# Fitting a minibinder to the strands of an archaeal exosome protein

An asparagine, its amide able both to donate and to accept hydrogen bonds, sits in the middle of our site on an exosome protein from Candidatus Verstraetearchaeota. A 78-residue minibinder lies alongside the strand that carries it.

Target sequence: MISSLSLSTITHATEDPEKVKAALLNLLPKDLRTSITINQTSAKGHHGNPIILLNFEISDPESAKEVFSHILRSLPHTELSQIHDQLNLFYDGKSALFLRIDKQSAYLGSLRLSPSDDVIKLRVNFTRGDPSSISRFISSHLS

Starting binder: DIEIEVEVINKGKKNIRIIFKIWIDGEKFTFDFRLNEKESDEFKKKLKKVFKEHGYKLDIDIKLDGNIVDIEIEIEPA

Computed backbone of the complex, before any changes:
Amino acid sequence: MISSLSLSTITHATEDPEKVKAALLNLLPKDLRTSITINQTSAKGHHGNPIILLNFEISDPESAKEVFSHILRSLPHTELSQIHDQLNLFYDGKSALFLRIDKQSAYLGSLRLSPSDDVIKLRVNFTRGDPSSISRFISSHLS
Amino acid sequence: DIEIEVEVINKGKKNIRIIFKIWIDGEKFTFDFRLNEKESDEFKKKLKKVFKEHGYKLDIDIKLDGNIVDIEIEIEPA
């Protein structure tokens, strides 16, 4: 079902890169935070305003499932219900589910969906992207 | 108009693969290489050629610092 998971965000010039990394790591269970490899890509154009991309991928299906479950359990129930009830807004209909997590809240240790552009982007990849199976997995985290 | 996506896949401590995607003026280029001296140098050479063909000078550095793959890119008009 779940094959892999990736998290990404952008560090703007006005932000502390270490705080943005901490926000990203807060989406993980504590036991996985030290074992991942982070990509940090900085790009600077002629005008001198650098953008720093931070991301990592979890390629182990069991670890990816653990991370996705951790995130689902950490969201407010109303937001988890929204994902379940409006799955077509988050699932691309093929192989991937996308969530946008508020960066500031994540730094403070609280996970919240956000419609803004300044977010942590979660991509969950599926080997067999059946909407019914995905919906059932999500609903098993509602209580 | 330049967009970059980077994906880092760690299959083990010695086996890190990088998928580097770049769009230059709508044209997409994809590079898939292992993070080692030989393949990284080949990637840098190919990427510099692509940028030069589009009128840019590229400076690029790739480092592994602990658990961080650090890619630094500077782009200037040629």

The asparagine is target N39, and V6 and V8 of the binder's first strand rest against it. The binder's fifth strand and the preceding loop form a ladder of backbone hydrogen bonds with target I38, Q40, S42 and K44.

All structures and effects on binding here are computed, not measured, and reflect how a structure prediction model judges the interface. Each variant is built on the best design so far, called the reference, and compared with it.

## 1. E7D/I73L

Predicted binding under E7D/I73L is improved. On the first strand, binder E7 sits near target E57, another negative charge, whereas the shorter aspartate only grazes target N55. On the fifth strand, leucine keeps isoleucine's backbone bonds and its contact with target A43. Binder Y56 also meets target H46. Reduced repulsion is a plausible cause, though the swaps are not tested separately. Both enter the reference.

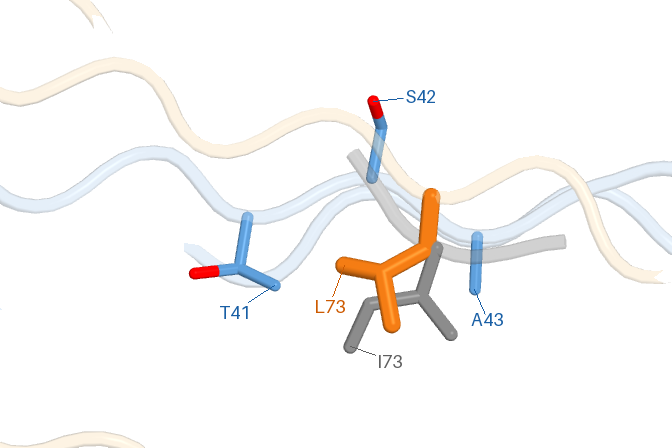
I73L beside target T41, S42 and A43, with the old side chain gray, the new one orange and target residues blue. Here and below, any dashes link polar atoms that lie close in one sampled model; the description keeps to bonds found in a majority of the models.

## 2. I71T

Relative to the reference, I71T is predicted to bind better. Both residues lie against target T41 and form backbone bonds to Q40 and S42, so the contacts do not explain the gain. Threonine keeps the branched shape that suits a strand, and its hydroxyl may better match this polar surface. The swap is carried forward.

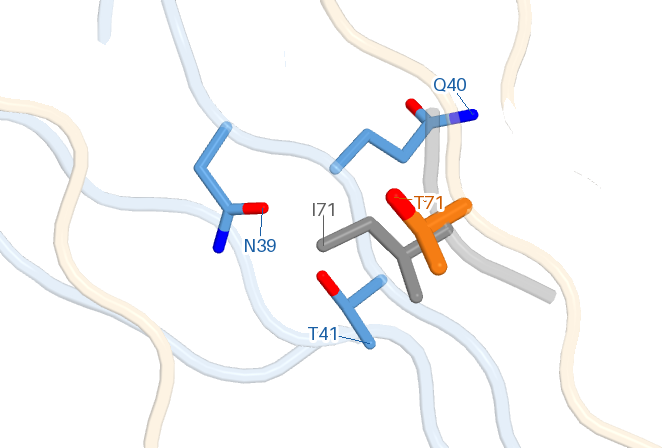
I71T with target N39, Q40 and T41.

## 3. V8Q/I68E

Once V8Q/I68E is introduced, the modelled binding becomes far weaker. Binder V8 fits against target T37 and N39 and pairs its backbone with E57. Glutamine bonds to the T37 backbone but gives up the other two partners. On the fifth strand, the lightly engaged I68 becomes a glutamate that forms a salt bridge with target K21 but also approaches the acidic E18. Lost strand pairing or new repulsion could be responsible. The reference stands.

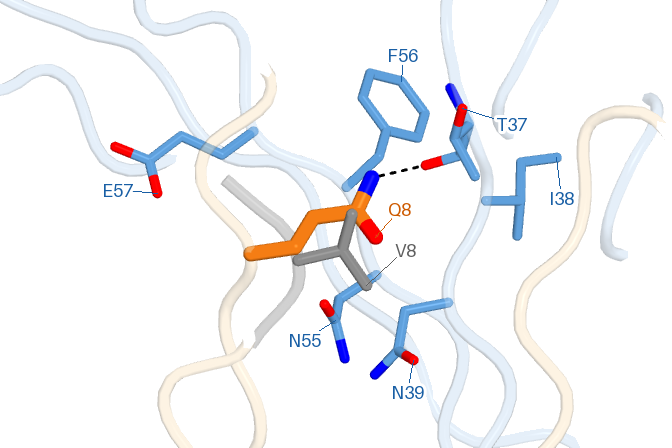
V8Q among target T37, I38, N39, N55, F56 and E57.

## 4. D7E/I75M

Computed binding under D7E/I75M is severely impaired. Glutamate at binder position 7 presses against the like-charged target E57. Near the end of the fifth strand, methionine keeps the backbone bond to target K44, adds one to H46 and touches A43. The whole binder shifts, however, and its V6 loses hold of target N39 and N55. Repulsion may contribute, but neither swap can be blamed alone, and neither is kept.

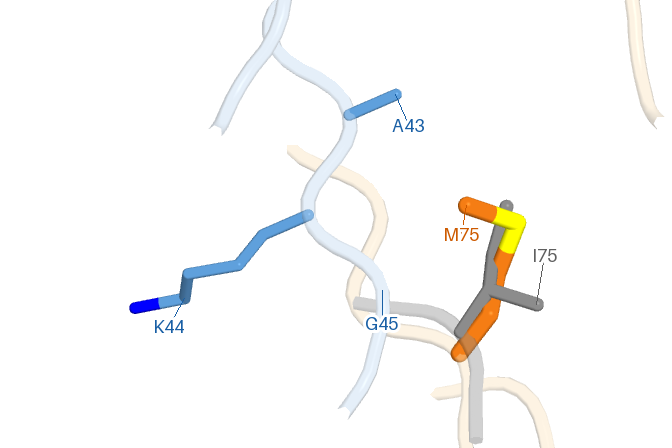
I75M near target A43, K44 and G45, with the old binder laid onto the new pose.

## 5. T71H/L73M

Compared with the reference, T71H/L73M is expected to bind about the same. Both fifth-strand positions retain their backbone bonds and their contacts with target T41 and A43, and histidine adds a hydrogen bond to target N39. Pairing through the backbone may explain why these side chains can vary. The reference is unchanged.

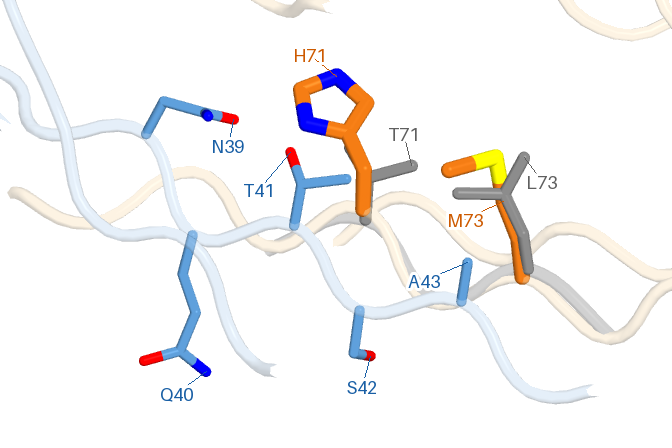
T71H/L73M along target residues N39 to A43.

## 6. I16M

With I16M in place, the design becomes a much weaker binder in the prediction. This second-strand position touches target T37 before and after, so the contacts offer no clear cause. Methionine is longer and more flexible than isoleucine and lacks its branch near the backbone, which may compromise the fit or the strand itself. I16 stays.

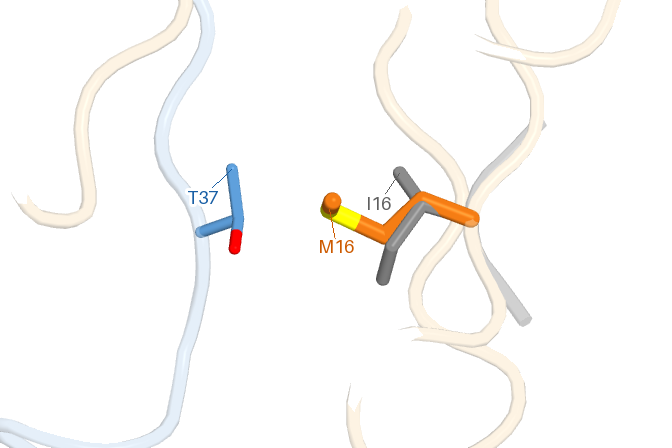
I16M next to target T37.

## 7. I9N

Predicted binding under I9N is greatly impaired. On the first strand, isoleucine lies against target E57, and asparagine trades that contact for a hydrogen bond to target S59. An amide must shed water to make such a bond, so it may not repay the lost packing, and asparagine is also a poorer strand former. The swap is dropped.

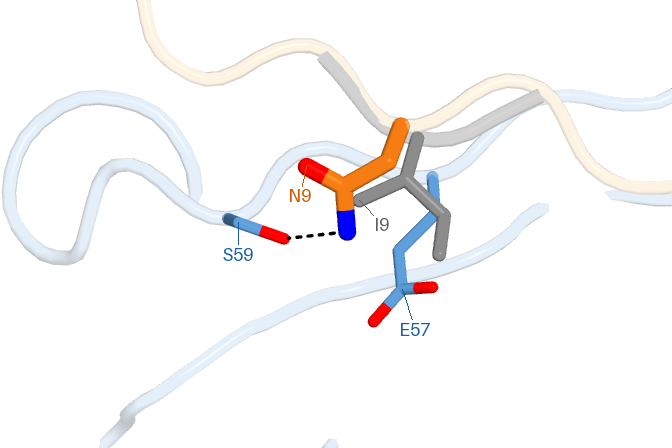
I9N with target E57 and S59.

## 8. V8P/N10Q

Relative to the reference, V8P/N10Q is predicted to bind far worse. Proline still touches target T37 and N39, but it has no backbone NH, and the pairing with E57 disappears. Binder N10 ties the first strand to target T37, E57 and S59 through a web of hydrogen bonds, while the longer glutamine bonds only to T37. Either loss could loosen the strand. The reference keeps V8 and N10.

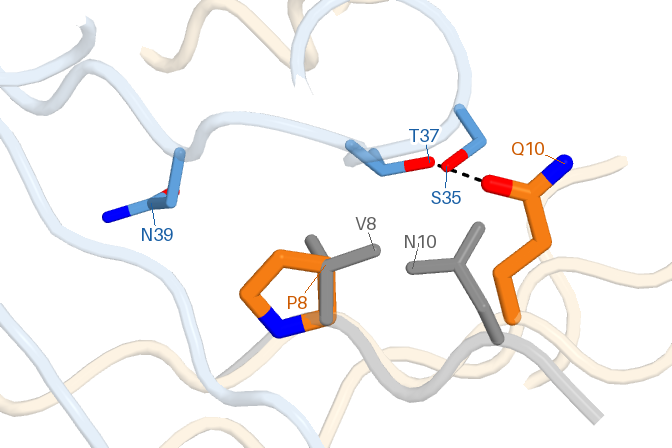
V8P/N10Q near target S35, T37 and N39, with the old binder superimposed on the new pose.

## 9. V8A/I16V

Once V8A/I16V is introduced, the modelled binding becomes tighter. Both side chains shrink without losing their partners. Binder A8 still meets target T37 and N39 and pairs with E57, and binder V16 still touches T37. Binder V69 now reaches T37 too, suggesting that less bulk lets the surfaces settle together. The gain belongs to the pair, and both join the reference.

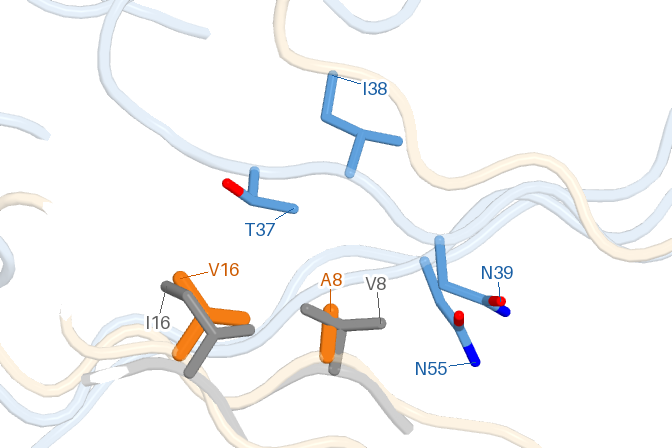
V8A/I16V with target T37, I38, N39 and N55.

## 10. I18Q

Computed binding under I18Q is improved. Isoleucine on the second strand has no lasting contact with the target, whereas glutamine hydrogen-bonds to target N39. Matching one amide with another appears to outweigh two losses farther along the interface: binder L73 leaves target A43, and binder I75 loses its backbone bond to target K44. Q18 is carried forward.

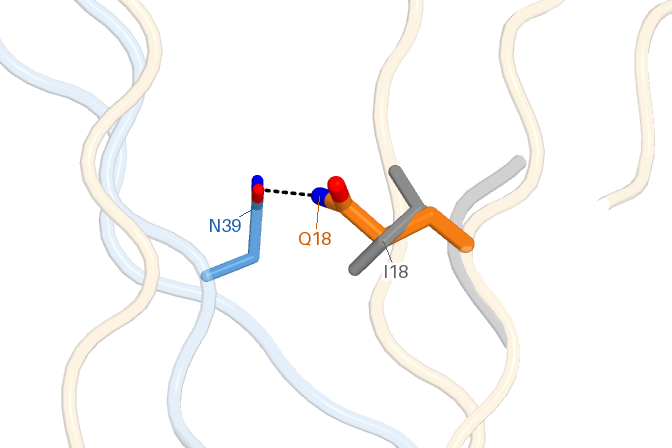
I18Q beside target N39.

## 11. T71A

Against the reference, T71A is expected to bind worse. The backbone bonds to target Q40 and S42 survive. Binder V69 loses contact with target N39, but V6, L73 and I75 of the binder regain contacts, so the picture is mixed. Since threonine also outperforms isoleucine, and histidine is tolerated in a double swap, this position may prefer a polar side chain. T71 stays.

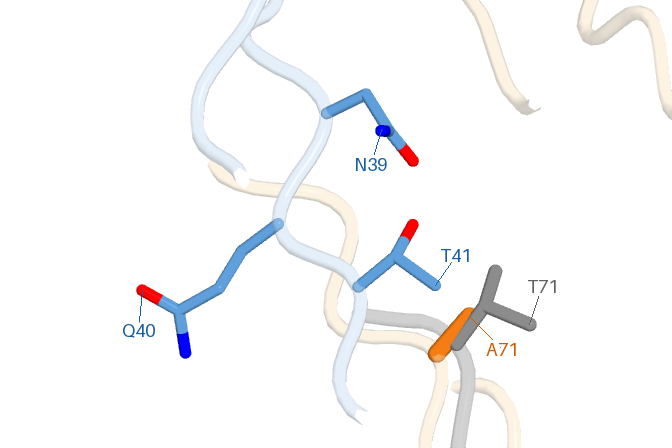
T71A opposite target N39, Q40 and T41.

## 12. D59E

With D59E introduced, predicted binding is neither tighter nor weaker. This fourth-strand position makes no consistent contact with the target in either form, and the charge is conserved. The reference keeps its aspartate.

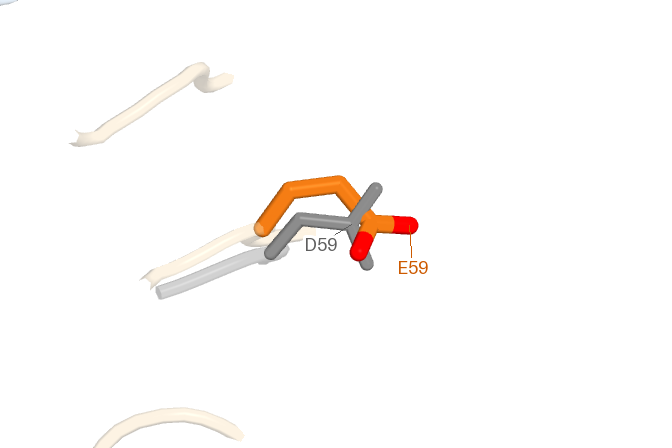
D59E, with no target residue near enough to draw.

## 13. A8K/K11E

Modelled binding under A8K/K11E is severely impaired. In the reference, binder A8 sits against target N39 and pairs with E57, while binder K11 only brushes target S59 and D60. The variant cannot be placed reliably on the target, so its contacts are unknown. A long, charged lysine may crowd position 8, although the charge reversal near target D60 could also matter. Both swaps are discarded.

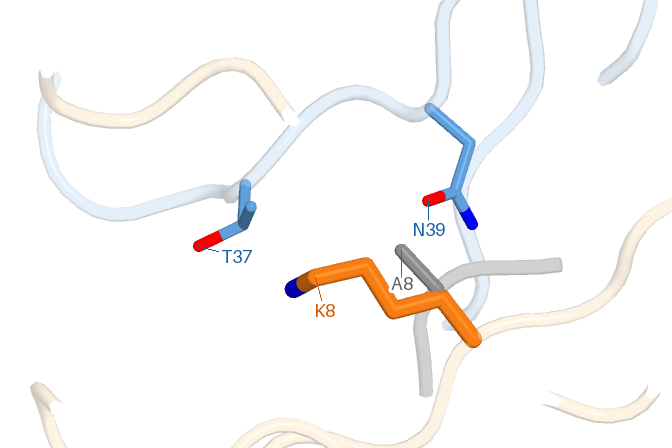
A8K with target T37 and N39.

## 14. E76H

Relative to the reference, E76H is predicted to bind about the same. Neither residue engages the target steadily from this end of the fifth strand, which probably explains why removing the negative charge matters little. E76 remains.

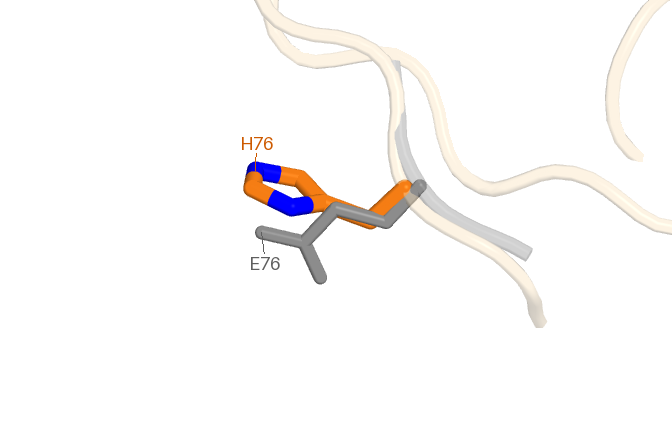
E76H, with no target residue close enough to show.

## 15. D7M

Once D7M is introduced, computed binding is essentially unchanged. In the current reference, binder D7 hydrogen-bonds to target N55 but lies near the negative E57. Methionine gives up both the bond and the repulsion and spreads across target N55, F56 and E57. These effects may roughly cancel. D7 is retained.

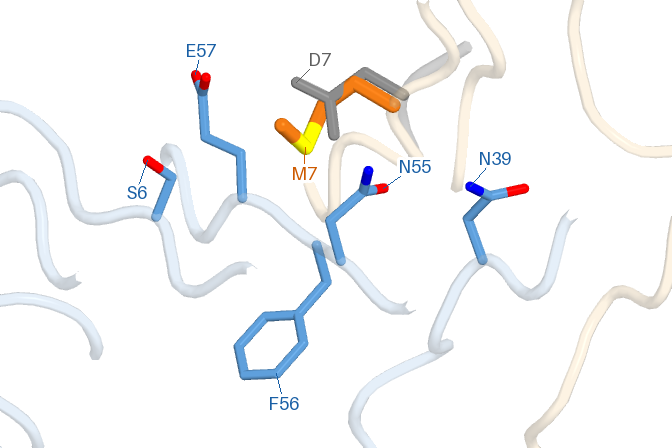
D7M among target S6, N39, N55, F56 and E57.

## 16. I9V

Predicted binding under I9V is preserved. Valine rests against target E57 just as isoleucine does. Taken with I9N, this suggests that a branched, nonpolar side chain matters more than its exact length. The reference stays as it is.

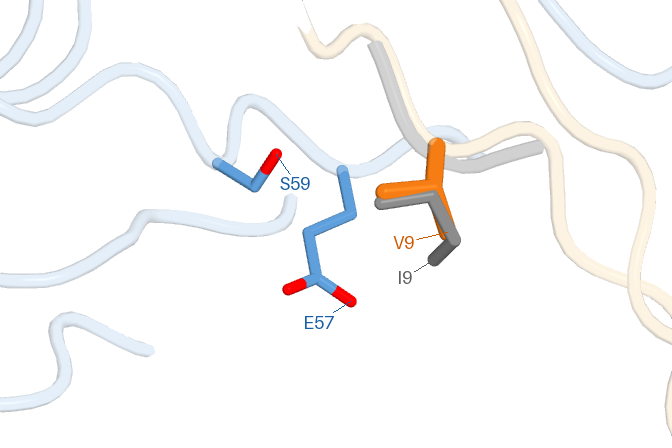
I9V beside target E57 and S59.

## What this target wants from a binder

The best design is variant 10, which carries E7D/V8A/I16V/I18Q/I71T/I73L. It is predicted to bind far better than the starting binder, with a confidently modelled interface.

Final binder: DIEIEVDAINKGKKNVRQIFKIWIDGEKFTFDFRLNEKESDEFKKKLKKVFKEHGYKLDIDIKLDGNIVDTELEIEPA

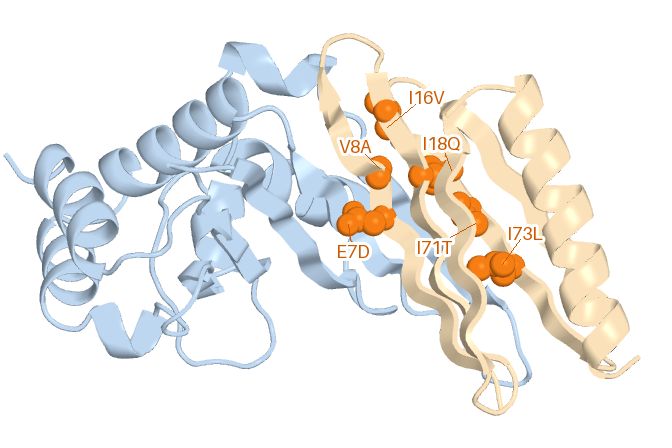
The final complex, with the target pale blue, the binder pale orange and side chains that differ from the start as orange spheres.

The predictions favor backbone pairing along two stretches. Binder N67, V69, T71 and L73 pair with target I38, Q40, S42 and K44, while binder A8 and N10 pair with target E57 and S59.

Around target T37 and N39, they favor compact side chains, with alanine at binder position 8 and valine at 16 supported as a pair. Polar residues suit the polar surface: glutamine at binder position 18 to reach target N39, threonine at 71, and the original asparagine at 10. Position 9 does best with isoleucine or valine, position 7 accepts aspartate or methionine, and the swaps at 59 and 76 make little difference.

The clearest things to avoid in the binder are methionine at 16, asparagine at 9 and alanine at 71. Long side chains or proline at 8, and glutamate at 7, also look unfavorable, though that evidence comes only from double swaps. In these predictions a new hydrogen bond or salt bridge is no guarantee of a gain, especially when the first strand loses pairing or packing at the same time.